Side-chain changes in a minibinder against a Pseudoalteromonas NIPSNAP domain-containing protein

The binder covered a largely helical surface of the target, where a hydrophobic patch lay beside acidic side chains, a strand and the C-terminal loop. All structures and outcomes here were computed, and none was tested experimentally.

Target sequence: MASYIHSIMKKLSKVQEKQQALVLTIADKLEEQARAEIPGMVQCWFDVEYHLFPGSLILFFQFENEQALEAAKPDLLKWQKRLSAAMLKKGVILKDMRKHLTFTLLGPED

Starting binder sequence: MKSKEELLEEMEKYYKESESKFTEERKKQVEAIIKILKENIEKFSDESFEIIIELLKKALDEPFGKFYLRAAIILAIKEIRQ

The two are predicted to dock like this:
Amino acid sequence: MASYIHSIMKKLSKVQEKQQALVLTIADKLEEQARAEIPGMVQCWFDVEYHLFPGSLILFFQFENEQALEAAKPDLLKWQKRLSAAMLKKGVILKDMRKHLTFTLLGPED
Amino acid sequence: MKSKEELLEEMEKYYKESESKFTEERKKQVEAIIKILKENIEKFSDESFEIIIELLKKALDEPFGKFYLRAAIILAIKEIRQ
Repeated sequence: MASYIHSIMKKLSKVQEKQQALVLTIADKLEEQARAEIPGMVQCWFDVEYHLFPGSLILFFQFENEQALEAAKPDLLKWQKRLSAAMLKKGVILKDMRKHLTFTLLGPED
Repeated sequence: MKSKEELLEEMEKYYKESESKFTEERKKQVEAIIKILKENIEKFSDESFEIIIELLKKALDEPFGKFYLRAAIILAIKEIRQ
């Protein structure tokens, strides 16, 4: 599994640079929406191997504590659908939307 | 190859030219990293320092700079702990 640092630091081809720009755009938008709508949502980060894009992409919504995470769980599918729709708008199809976004207490340094 | 001190000096100049574009929160974050780099400069390899400086420049140049800044912070902390 590639770490967030490894994904960001990689020397990327021009195609992979476009993929990273797309991921950063979507992650920023979803983070903005999630921080506005979900109590205790801290930030969005991600893990990706661009040579296996989009299948390897996982976005993480980080929560400040377990109580906030558990309270948000019933809406997980809603956010997975929002990610899938945002990706599709950019021409990227996620075969199984549930694989690409999850909730966690862990930060990108973990 | 530029020294770590030269890289840092160039980064600070670049930051000053760009700082009006950022929120106070973002300015505090960039300035905190620059302080960490200055105070711990001997703890960084030349390679890691160059990578961190490149991430900071991307954070100032790119529209989604927060992700590059988060990466720079994480790498800097790891290097200090090592």

The 82-residue binder, the initial running best, docked mainly through helix 4. Its F67 and Y68 lay against target L24, while its K66 and R70 paired with target E31. Each candidate carried mutations made in the binder that was then the running best.

With F64T+A71K, the binder was predicted to underperform the running best. Binder loop residue F64 had rested on target L24, T25 and D28, and A71 in helix 4 had grazed target Y4, I5 and I8. No reliable pose emerged. A long, charged lysine plausibly suited that hydrophobic spot poorly, although the loss of the ring could also have contributed.

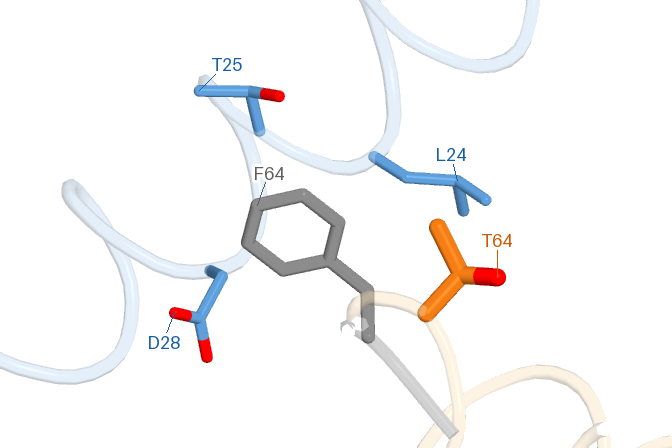
F64T, overlaid on the earlier pose by target L24, T25 and D28, with the old side chain gray, the new one orange and target residues blue. These views use one predicted model apiece and draw its polar contacts as dashes; the text follows the consensus of the predictions, so the two can differ.

Predicted binding after E19K+A71G remained comparable. Binder position 19 in helix 1 made no lasting contact with either charge. G71 skimmed target Y4, I5 and I8 as alanine had, suggesting that the methyl group added little, and binder L55 settled against target I8.

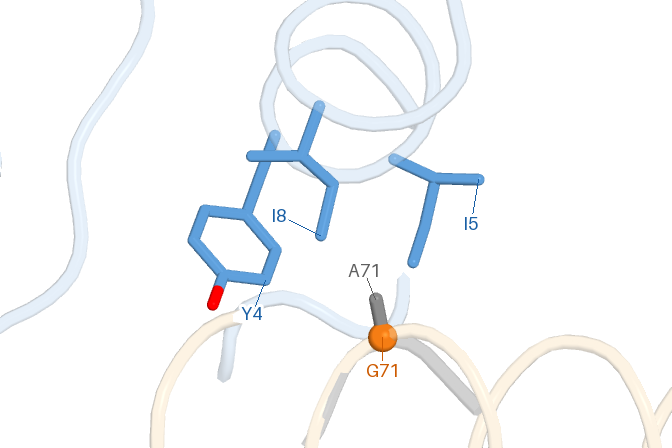
A71G beside target Y4, I5 and I8.

For L55I+L75F, the prediction was that binding held steady. In binder helix 3, L55 had only brushed target I8, whereas I55 packed against target M9. In helix 4, F75 kept leucine's contact with target M9 and also reached I5. The extra hydrophobic contact brought no evident gain.

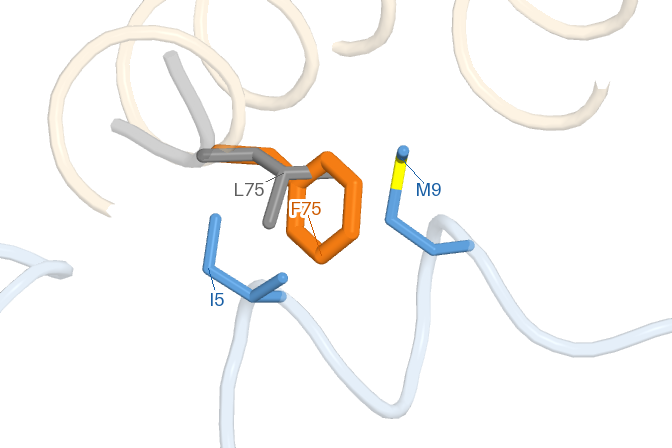
L75F beside target I5 and M9.

As a variant of the running best, A71N+I74F was a weaker predicted binder. Binder I74 had lain against target I5, P108 and E109, and the variant could not be placed with confidence. Either a polar amide at 71 or a bulky ring at 74 may have crowded this face of helix 4.

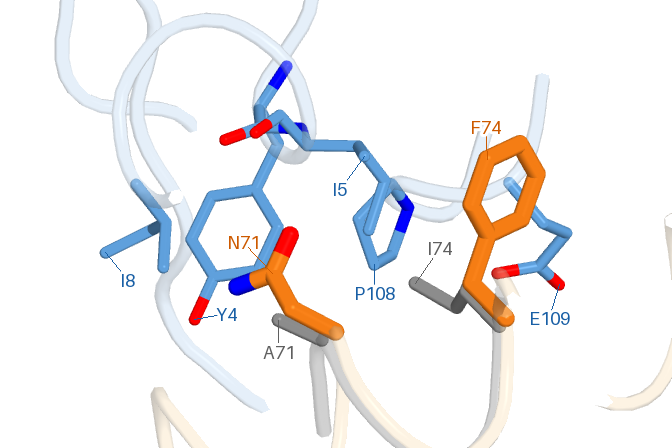
A71N+I74F, overlaid on the earlier pose by target Y4, I5, I8, P108 and E109.

With R26M+L75F, the binder was expected to outbind the running best, and it took over that role. Binder position 26 in helix 2 had no stable target contact before or after, and F75 lay on target M9 as leucine had. Elsewhere, binder E25 gained a salt bridge to target R35, and binder L55 met target M9. Removing the neighboring arginine may have freed E25 to pair with the target, but neither mutation was tested alone.

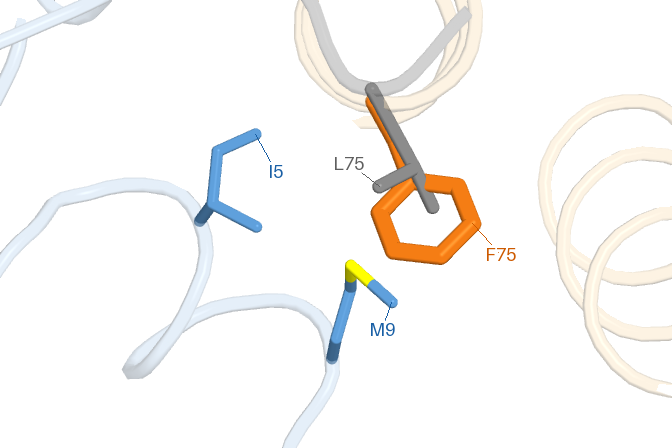
L75F with target I5 and M9.

Modelled binding after L55M+F67A deteriorated sharply, leaving no dependable pose. Binder F67 had packed against target Y4, L24, A27 and D28 and made a backbone hydrogen bond to Y4. Alanine could hardly fill the space of that ring, making it the likelier cause, although the binder's L55 contact with target M9 was also at stake.

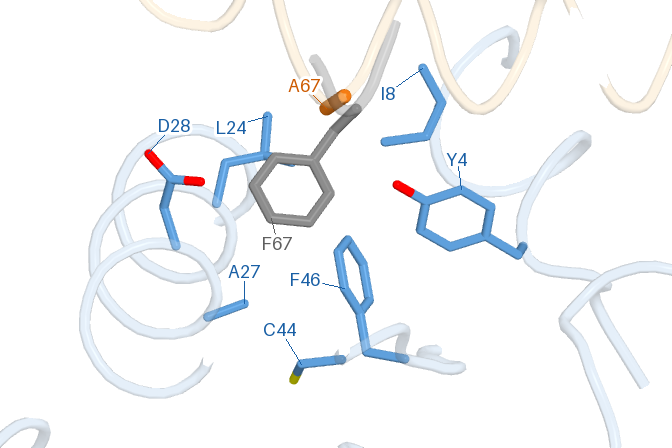
F67A among target Y4, I8, L24, A27, D28, C44 and F46.

The computed result for K66N+K78Y was that binding fell steeply. In binder helix 4, K66 had formed salt bridges with target D28 and E31, and K78 had hydrogen-bonded to the backbone of target E109. The variant's placement was uncertain. Both mutations removed a positive charge beside acidic residues, which could explain the decline.

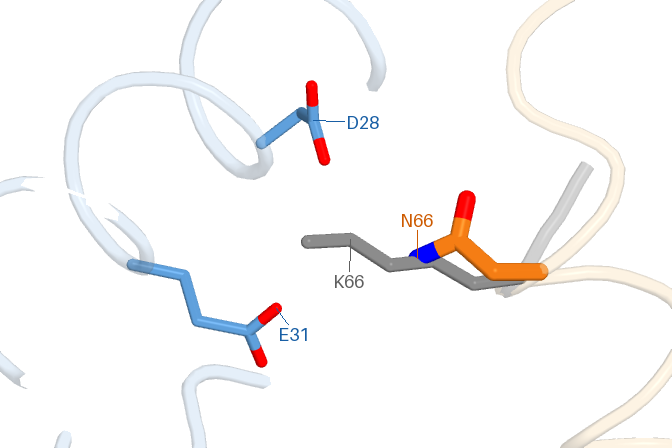
K66N beside target D28 and E31.

F64G+I74M was predicted to be about as effective a binder as the running best. G64 retained just a glancing contact with target L24, M74 kept isoleucine's contacts with target I5, P108 and E109, and binder L55 left target M9. The ring at 64 thus seemed dispensable, pointing toward A71K as the earlier problem in F64T+A71K.

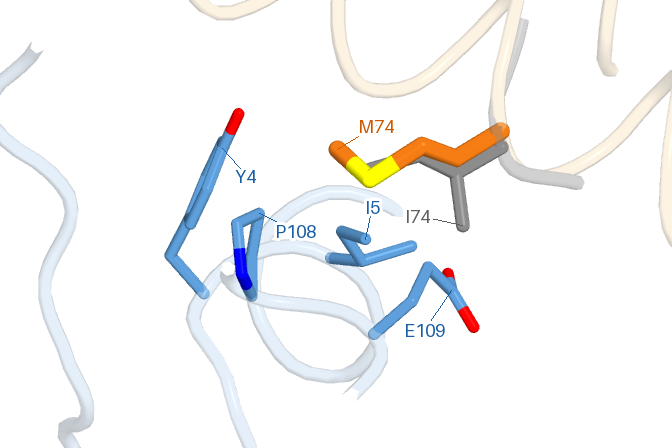
I74M beside target Y4, I5, P108 and E109.

With R70K+I74A, the binder was predicted to outbind the running best by a wide margin, and replaced it. Binder R70 had paired with target E31 and hydrogen-bonded to Q43 and the C44 backbone, but sat near the like-charged target R35. K70 kept the E31 and Q43 interactions, lost the C44 bond and the close approach to R35, and packed on target Y4. A74 retained isoleucine's partners. Binder A71, F75 and I77 gained packing on target Y4, I5 and E109, respectively. Smaller side chains may have let helix 4 seat more closely with less repulsion, though the two contributions were not separated.

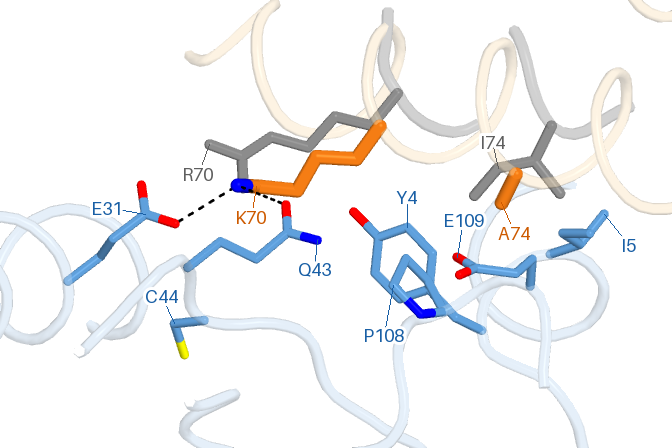
R70K+I74A among target Y4, I5, E31, Q43, C44, P108 and E109.

Predicted binding after F64W+A74M deteriorated greatly, and no convincing pose remained. Tryptophan enlarged the binder ring lying on target L24, T25 and D28, while methionine restored bulk against target I5, P108 and E109. M74 had been tolerated alongside G64 and R70, so either the indole was at fault or the revised interface had less room at 74.

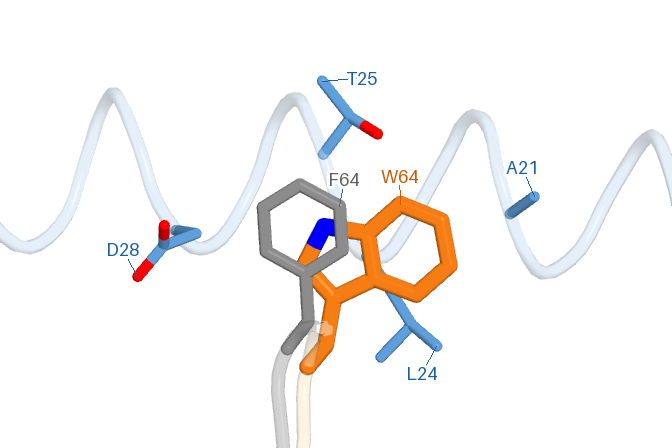
F64W beside target A21, L24, T25 and D28.

For E17N+F75L, binding was expected to hold steady. Binder position 17 in helix 1 stayed out of the interface, and L75 kept target I5 but lost M9. Binder F67 gained target F46, and binder R81 paired with target E109. Either hydrophobic residue appeared adequate at 75.

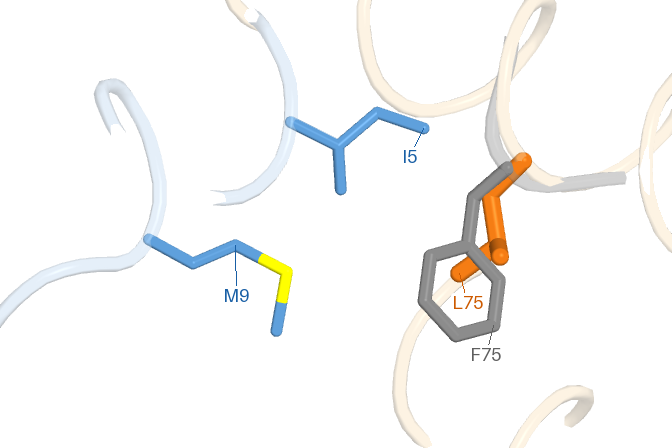
F75L beside target I5 and M9.

E25G+K78L was a much weaker predicted binder than the running best, with no trustworthy pose. Binder E25 had bridged to target R35, and binder K78 had lain along target E109. Both complementary charges were removed, and glycine may also have loosened helix 2, so the cause stayed ambiguous.

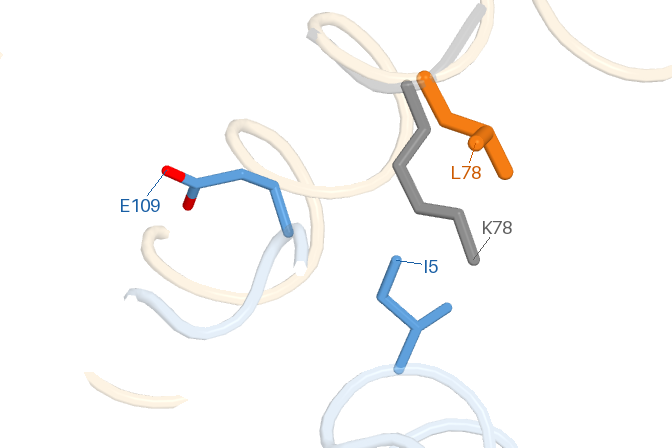
K78L, overlaid on the earlier pose by target I5 and E109.

With A76V+I77K, the binder was predicted to track the running best closely. Position 76 in helix 4 made no persistent target contact either way. K77 packed on target E109 as isoleucine had, without forming a salt bridge, perhaps explaining why its charge added little. Binder F67 again reached target F46, and binder R81 bridged to target E109.

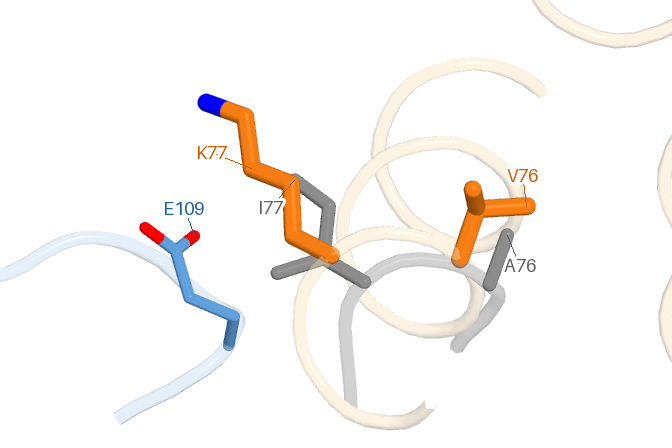
A76V+I77K near target E109.

Computed binding after E25D+L55F deteriorated. Binder D25 preserved the salt bridge to target R35, F55 added target I8 to leucine's contact with M9, and binder K78 gained target I5. These contacts did not explain the decline.

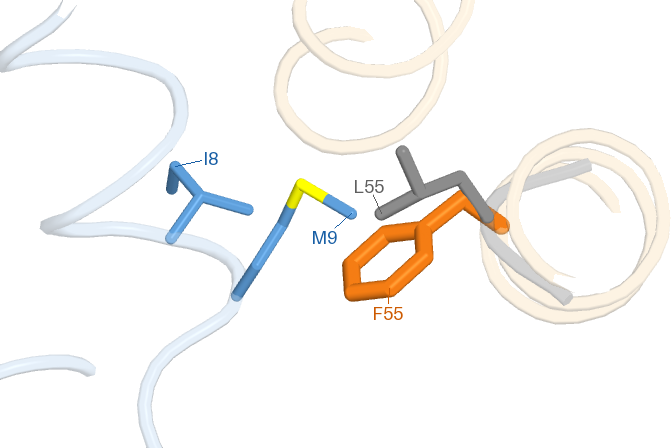
L55F beside target I8 and M9.

The prediction for F67I+Y68T was that binding dropped severely, with no credible pose. Binder F67 had covered target L24, A27 and D28, while Y68 had packed on target I8 and L24 and hydrogen-bonded to Q20. Shorter, β-branched side chains probably left this surface unfilled, and they also favor helices less.

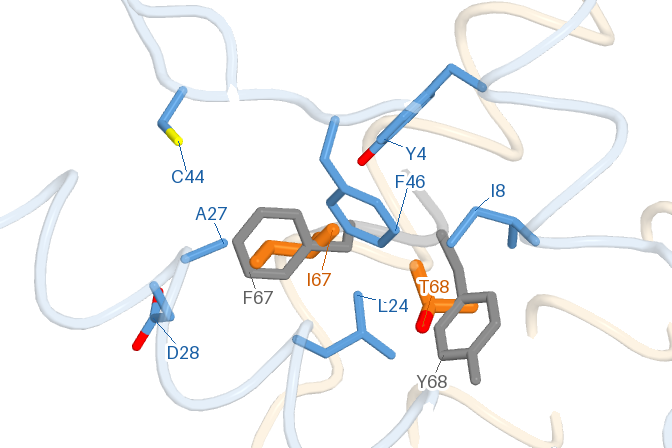
F67I+Y68T among target Y4, I8, L24, A27, D28, C44 and F46.

F64E+K70Y was modelled as a far weaker binder than the running best. E64 kept phenylalanine's contacts but brought a negative charge close to target D28. Y70 packed on target Y4, E31 and Q43, exchanging the salt bridge to E31 for a hydrogen bond and losing the bond to Q43. Both changes plausibly worsened the charge match with this acidic stretch.

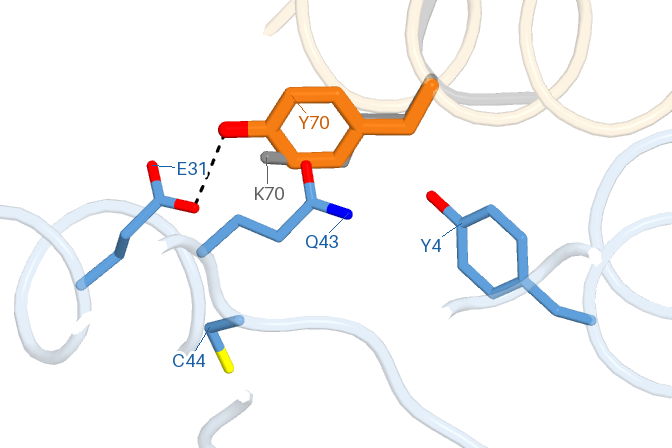
K70Y beside target Y4, E31, Q43 and C44.

The best design overall carried R26M+R70K+I74A+L75F and was predicted, with a confident interface, to bind far better than the starting design.

Final binder sequence: MKSKEELLEEMEKYYKESESKFTEEMKKQVEAIIKILKENIEKFSDESFEIIIELLKKALDEPFGKFYLKAAIAFAIKEIRQ

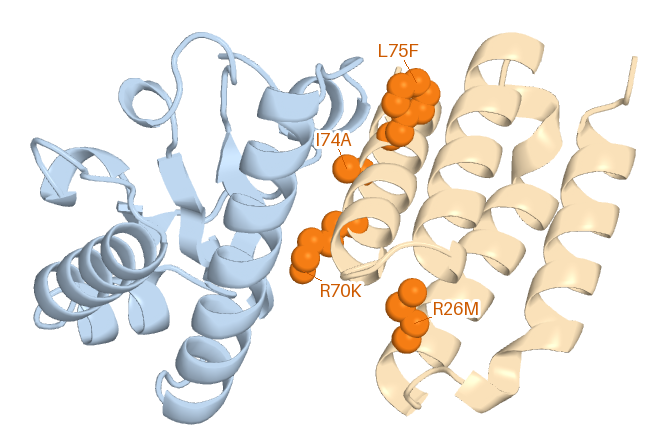
The final complex, with the target pale blue, the binder pale orange and side chains differing from the start as orange spheres.

The predictions favored a binder whose helix 4 laid the aromatic F67 and Y68 over target Y4, I8, L24 and A27, with small residues at 71 and, in the best design, 74. Binder I51, L55 and either leucine or phenylalanine at 75 supplied hydrophobic cover around target I5 and M9. Complementary charges lined this core: binder K66 and K70 against target D28 and E31, binder K78 and R81 against target E109 and D110, and binder E25 against target R35.

Because mutations came in pairs, the cautions were inferences. The predictions disfavored shrinking the central aromatics, removing the lysines at 66, 70 or 78, placing larger polar residues at 71 or a ring at 74, and putting an acid or tryptophan at 64. Additional contacts alone did not reliably improve predicted binding.